A binder at this site has to cover exposed methionine, leucine, valine and aromatic side chains while accommodating the acidic groups that lie among them. Burying nonpolar surface generally pays, but a carboxylate taken out of water needs new hydrogen-bond partners. The target is a bacterial carrier domain-containing protein, possibly a single domain of it, and the binder is a nanobody.

Target sequence: MEELLTKVRTAFQSAFSIDPQTVTIDTVPSDVPAWDSMGHVTLASSLEQAFGLTFDVDDLMAMEDVKSICRVVQSKLGQVQRA

Starting nanobody: DVQLVESGGGLVQAGGSLRLSCAASGFTFSSHAMYWGRQAPGKGREWVSGINPSGFFKAYASSVKGRFTISRDNAKNTLYLQMNNLKPEDTALYYCVKSNAGGVSWGSFDDDDYYWGQGTQVTVSS

Structure prediction before any mutation:
């Protein structure tokens, strides 16, 4: 979880140019002004690069907050590693 | 019982506009991702647009991007699709679609995770 959150924070920094330490497991879109619909796509791209993953539309729909992002990433990593 | 009732379809000239509505009941609307799908005559069902539970993220198929706008009003349990600059190829039965997974779908889009309404017909004449 801490290693995963560190990479998520890096993705937020890359996407929104914010201090990654402000991102916590409880962070929601209203806490991050740049995290709007266009920003969500940018963030998803940064997450793909940070984790070596590819997200589909269903994944983006599930990413409601940082907690949900962590769940989606964990699920996708489990799928890739089992292959 | 989950109920999705689409309305707002009709016959419109190419270049015209329509606004579709979907009245939802029987579930906690604000907790679910919602989608618009369509099926043209003799073709399979096609994803058109999606919107996450809070409504901050919206996605569109490339064929409709820039012309269609999805929205939702969680206080009214209503999903919308604004369709502008309509083309004959947009002619289809348009469905309101609910996810069954509470707004989170862990890697499955092709099982019984979705509920589809009855549809509203959109016909675009040239």

Every structure and outcome here comes from computation, with no assay behind it. Numbering is sequential along each chain and follows no antibody scheme, and residues belong to the binder unless marked as the target's.

At the start, A33 and Y35 of CDR1 join N52 and F57 of CDR2 around target M61, while F56 lies against target P29, W35 and H40. Y35 and Y114 hydrogen-bond to target D58, and N52 and S54 to target E64. Each mutant is made from the working design, the best so far, and compared with it.

G50D puts a carboxylate in CDR2, where the glycine only grazes target M61. Should it be made, recognition of the target is predicted to deteriorate. The mutant has no reliable modelled pose, but a plausible cost is crowding a charge against the nonpolar methionine.

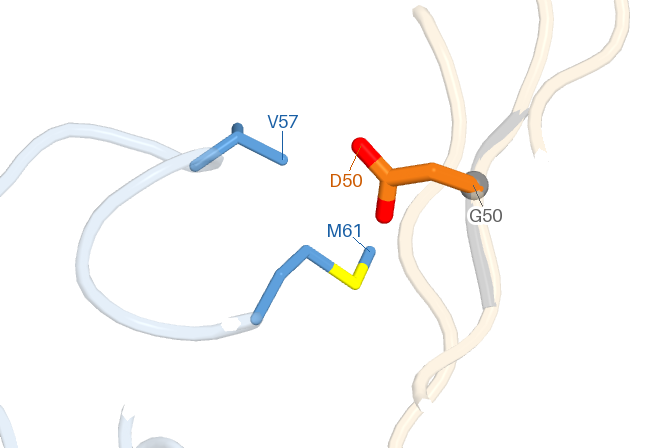
G50D is overlaid on the earlier pose beside target V57 and M61, with the old side chain gray, the new one orange and target residues blue. The close-ups each come from a single predicted structure, whose polar contacts are dashed; the text goes by what most predictions agree on, which may be fewer bonds.

G103D replaces a CDR3 glycine that brushes target A62. As far as predicted binding goes, it is detrimental. The complex cannot be placed with confidence, and so faint an original contact explains little. The loop may need glycine's flexibility, or the acidic target may repel the added charge.

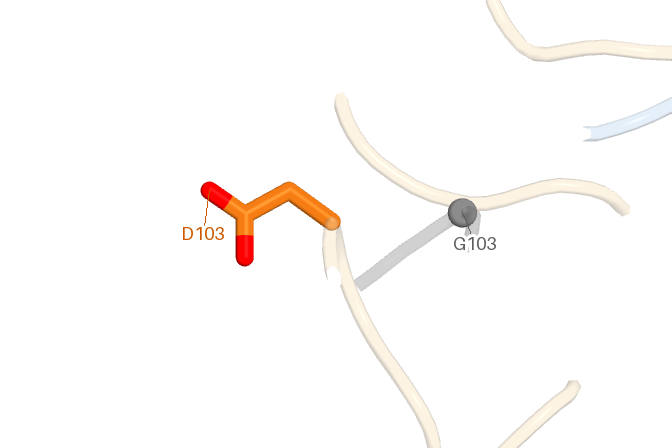
G103D is overlaid on the earlier pose, with no target residue near enough to draw.

The binder is next changed by N52D/F109L. N52 rests on target M61 and E64 and hydrogen-bonds to the latter, while F109 of CDR3 lies against target D58. What follows for modelled binding is impairment, with no dependable pose. Aspartate would replace a hydrogen-bond donor with a like charge beside target E64, although the loss of the F109 ring may also matter.

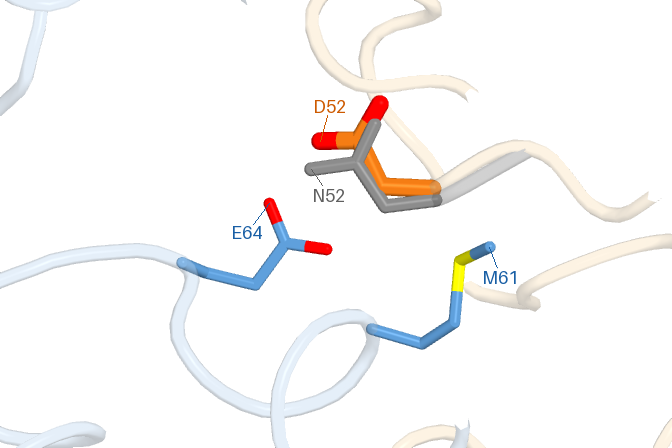
N52D is superposed on the earlier pose near target M61 and E64.

S99K/F109A alters two CDR3 residues, a serine with no consistent contact and the phenylalanine on target D58. Judged against the working design, this mutant's predicted hold is neither firmer nor looser, and it is not kept. K99 forms a salt bridge with target D58, while A109 falls out of contact. A gain may offset a loss, or both may be small.

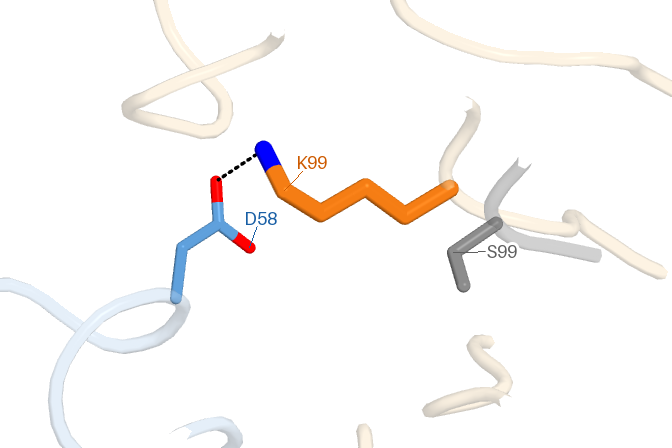
S99K is shown with target D58.

F56R/S105K places positive charges at the ring that meets target P29, W35 and H40 and at a CDR3 serine with no regular partner. With both made, recognition is expected to deteriorate. No trustworthy pose emerges. Although the target is acidic overall, this patch is made of rings and probably suits an aromatic partner better than arginine; K105 could share the blame.

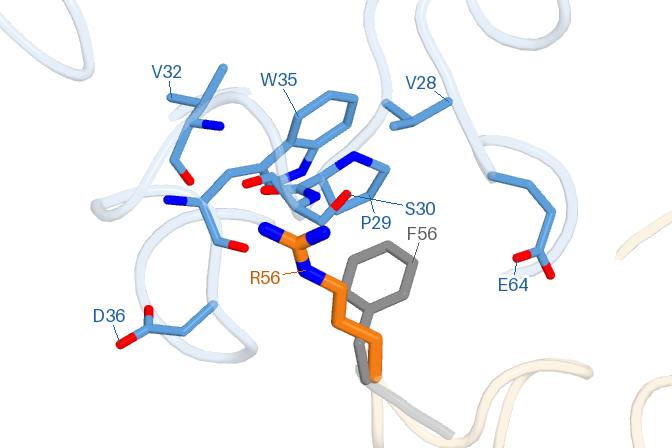
F56R is overlaid on the earlier pose among target residues including P29, W35, D36 and E64.

G103A/S108E changes the glycine near target A62 and a CDR3 serine that makes no lasting contact. For computed binding the pair is neutral, and the working design stays. Neither new residue engages the target consistently. Glycine thus seems dispensable at position 103, which makes aspartate's charge or size a likelier explanation for G103D than lost flexibility alone.

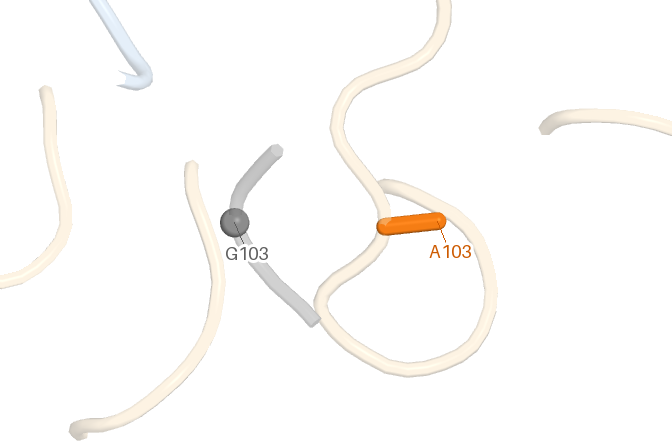
G103A is shown with the old binder overlaid on the new pose and no target residue in drawing range.

F56K/Y114R replaces both the ring on target P29, W35 and H40 and the CDR3 tyrosine that hydrogen-bonds to target D58. The predicted consequence is impaired binding. The new contacts cannot be assigned reliably, but two flexible cations apparently fail to replace what the aromatic residues supply. How the cost divides is unknown.

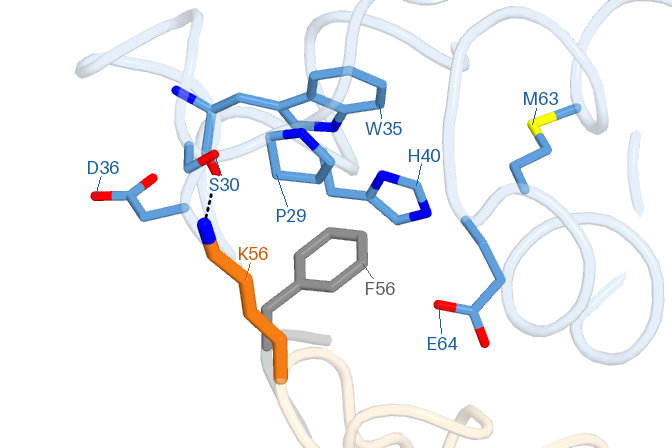
F56K is shown with target residues including P29, W35, D36, H40 and E64.

F57L/K58R alters neighbors in CDR2. F57 sits against target H40, V41, L60 and M61, and K58 makes a backbone hydrogen bond with target S37. Relative to the working design, the modelled hold is looser, and the pose is uncertain. Arginine keeps the charge and could keep a backbone bond, so suspicion falls on leucine filling the nonpolar patch less fully, though neither substitution is tested alone.

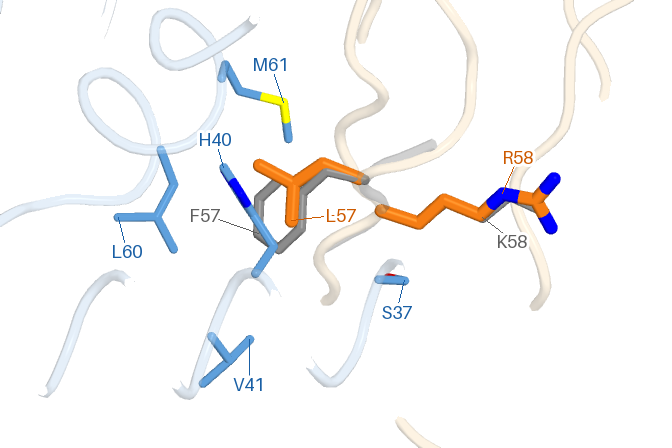
F57L/K58R is superposed on the earlier pose with target S37, H40, V41, L60 and M61.

A33I/A59V enlarges two alanines: A33 presses on target M61, and A59 of CDR2 lightly meets target V57 and M61. Should both be made, predicted recognition deteriorates. There is no convincing pose to inspect. Branched side chains may overfill the space around the methionine, even though their nonpolar character matches it.

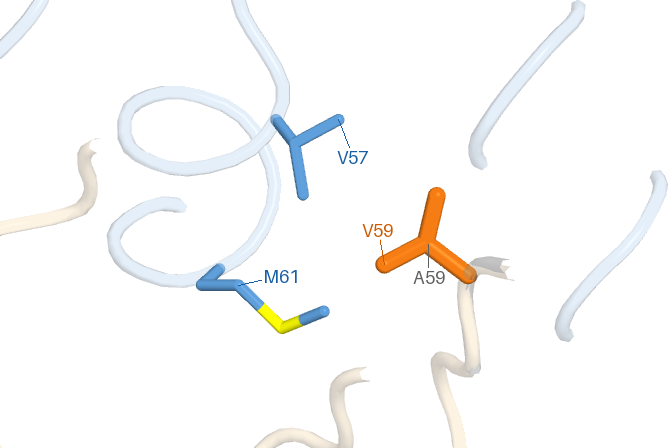
A59V is overlaid on the earlier pose near target V57 and M61.

K58T/W106R changes the lysine with the backbone bond to target S37 and a CDR3 tryptophan resting on target V72. As far as predicted binding goes, the pair is beneficial, and this mutant becomes the working design. T58 only skims target S37, and R106 has no stable contact, so the contacts do not explain the gain. Threonine may suit the local strand, or arginine the target's net negative charge, but neither can be credited separately.

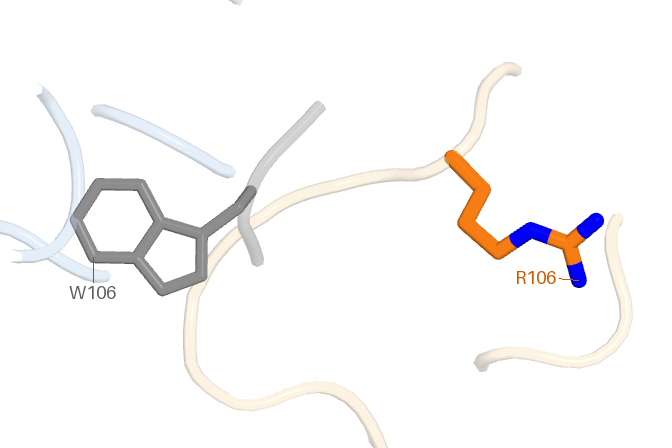
W106R is shown with the old binder superposed on the new pose and no target residue close enough to draw.

F56W enlarges the ring lying against target P29, W35 and H40. What follows for computed binding is enhancement, and the substitution is carried forward. W56 keeps those partners and also reaches target D36 and E64, while Y114 now rests against target D58. The broader indole probably covers this patch more completely, which fits the poor showing of both mutants with a flexible cation here.

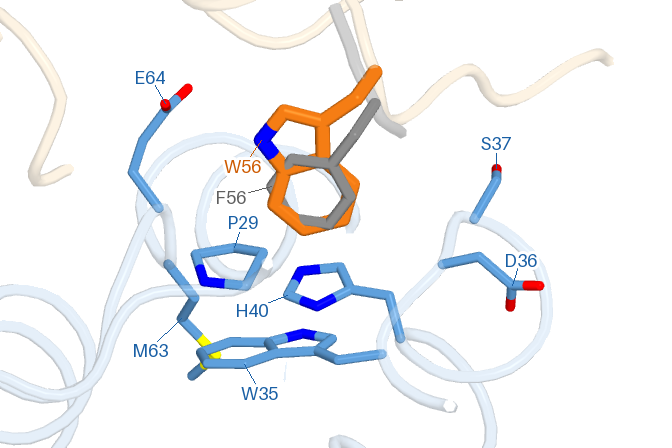
F56W is shown among target residues including P29, W35, D36, H40 and E64.

W56F/V104H restores the smaller ring on that patch and replaces a CDR3 valine that now lies on target S75. Judged against the working design, the predicted hold is looser. F56 no longer reaches target D36 or E64, and H104 only grazes target D56 and D58. A backbone hydrogen bond between S54 and target E64 also goes, as does the packing of Y114 on target D58. Undoing the tryptophan could account for the decline, leaving histidine's part unclear.

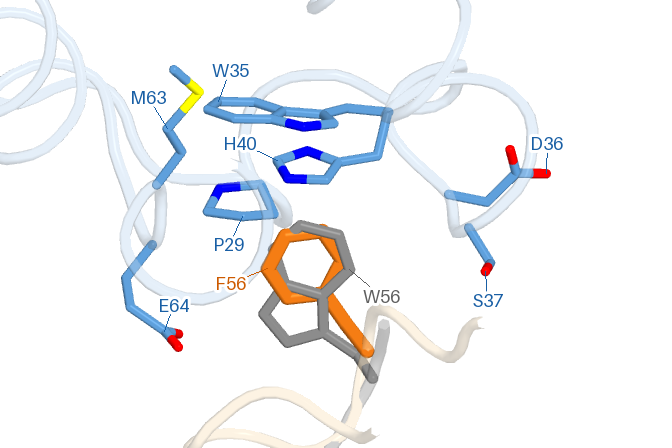
W56F is shown among target residues including P29, W35, D36, H40 and E64.

P53A/S105G trims a CDR2 proline touching target E64 and the serine that by now lies against target D58. Should these be made, recognition is expected to continue about unaltered, so they are not adopted. A53 makes a backbone hydrogen bond with target E64 as N52 loses its own bond to that residue, and G105 brushes target D58 and D59. Replacing proline frees a backbone NH, so one donor may simply stand in for another.

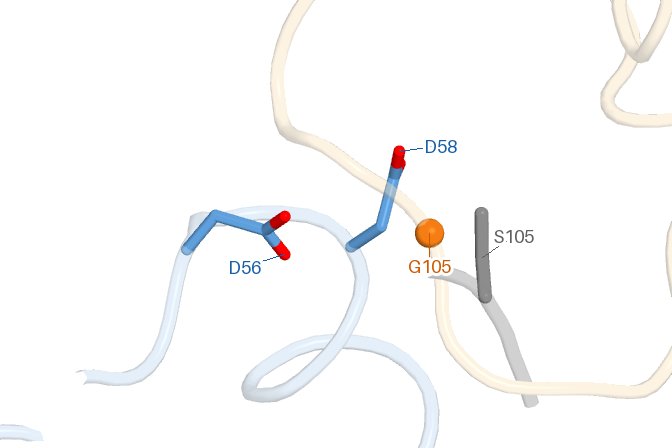
S105G is shown with target D56 and D58.

Y35F/Y114F removes the hydroxyls from both tyrosines that hydrogen-bond to target D58; Y35 also contacts target M61. For modelled binding, this is detrimental. F35 stays on the methionine, but F114 scarcely reaches the aspartate and both bonds are gone. Because the rings remain, the likely cost is a carboxylate left without its donors, though the share of each hydroxyl is unresolved.

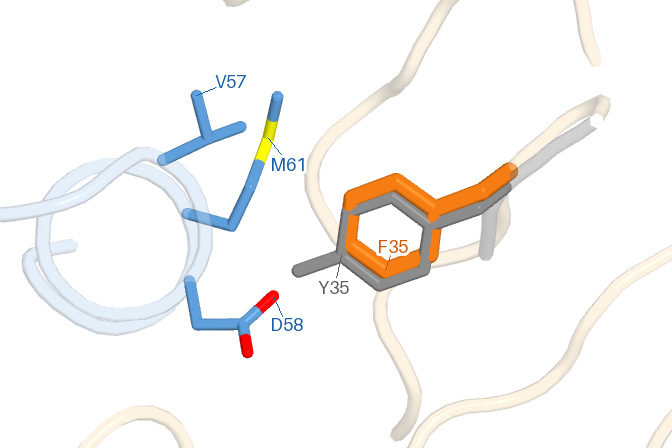
Y35F is shown with target V57, D58 and M61.

T58K/Y114D returns lysine to the position skimming target S37 and puts an acid in place of the tyrosine that bonds to and leans on target D58. Impaired binding is predicted to follow. K58 regains the backbone bond with target S37, while D114 makes no lasting contact. Exchanging a donor for a like charge near target D58 is a plausible cause, but the reversal at position 58 may contribute.

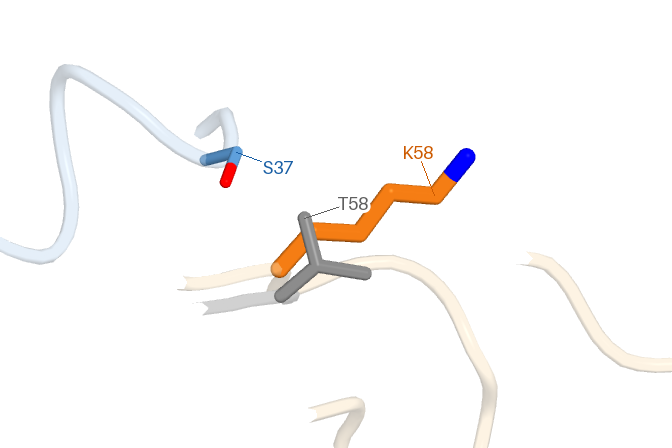
T58K is shown with target S37.

Y35R/I51L replaces the tyrosine that spans target D58 and M61, along with a CDR2 isoleucine at the edge of that methionine. Compared with the working design, the predicted hold is far looser. Yet R35 forms a salt bridge with target D58 and still meets target M61, which L51 continues to graze. W56 trades contact with target E64 for target S37, and G102 gains a backbone bond with target R71. These contacts do not explain so large a drop. Arginine may be costly to strip of water and a poor fit for the ring's space, or L51 may disturb the support of CDR2.

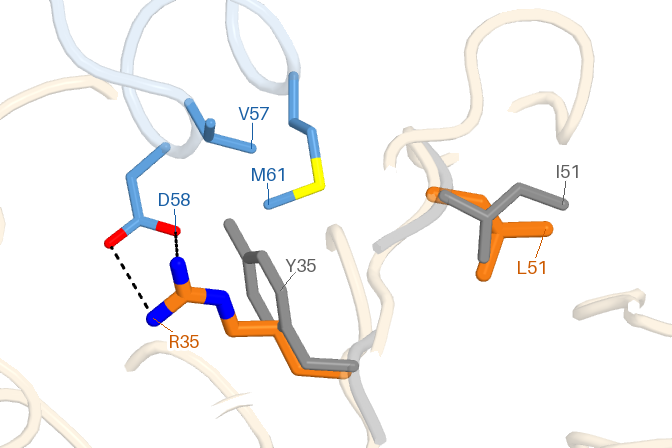
Y35R/I51L is shown with target V57, D58 and M61.

S99L/D113N changes two CDR3 residues that have no consistent contact with the target. As far as predicted binding goes, the pair is beneficial, and both are kept. L99 settles against target D58, N113 stays out of contact, and a backbone bond between G107 and target D56 is lost. Leucine may fill space beside the aspartate, while N113 removes a negative charge from a binder facing an acidic surface. Lysine at position 99 also reaches that aspartate, with no net gain alongside F109A, so the new contact cannot be given sole credit.

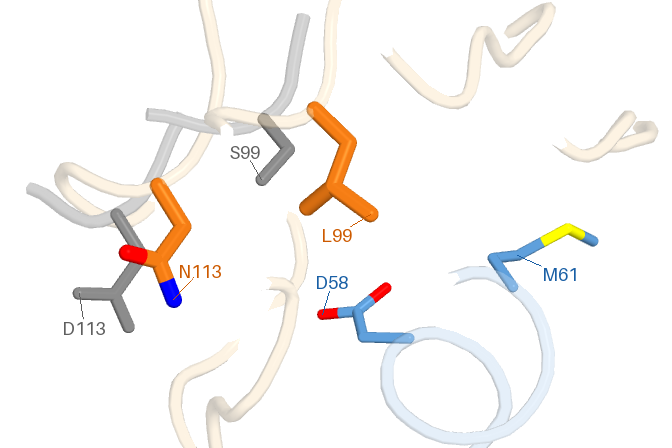
S99L/D113N is shown with target D58 and M61.

The best design overall carries F56W/K58T/S99L/W106R/D113N. It is predicted to bind far better than the start, and its interface is modelled with confidence.

Final sequence: DVQLVESGGGLVQAGGSLRLSCAASGFTFSSHAMYWGRQAPGKGREWVSGINPSGWFTAYASSVKGRFTISRDNAKNTLYLQMNNLKPEDTALYYCVKLNAGGVSRGSFDDDNYYWGQGTQVTVSS

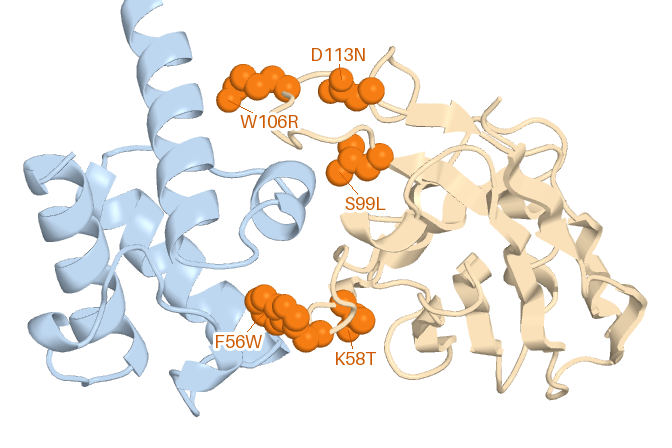
The whole final complex is shown with the target pale blue, the binder pale orange and side chains that differ from the start as orange spheres.

The predictions favor a binder anchored by aromatic residues in CDR2. Position 56 does best with tryptophan, spread across target P29, W35, D36, H40 and E64, and this is the only gain traced to a single substitution. F57 covers the adjoining patch at target S37, H40, V41, L60 and M61. Around that methionine, the results favor keeping positions 33, 50 and 59 small, while framework W47 rests on nearby target V57.

At the target's acids, the favored partners are neutral hydrogen-bond donors: Y35 and Y114 for target D58, with L99 packed alongside, and N52 and S54 for target E64. T58, which has a backbone bond with target S37 in the final model, is best kept together with R106, and L99 with N113, since each pair is supported only as a pair. CDR3 from position 103 to 109 looks less exacting, tolerating several substitutions and shifting its contacts, with V104 ending on target K76.

The predictions argue against aspartate at positions 50 and 103 and, on evidence from paired substitutions, at 52 and 114. They also discourage removing both tyrosine hydroxyls or trading the rings at 35, 56 and 114 for cations. Acidic as this target is, neither mutant that gains a salt bridge to target D58 is predicted to bind better.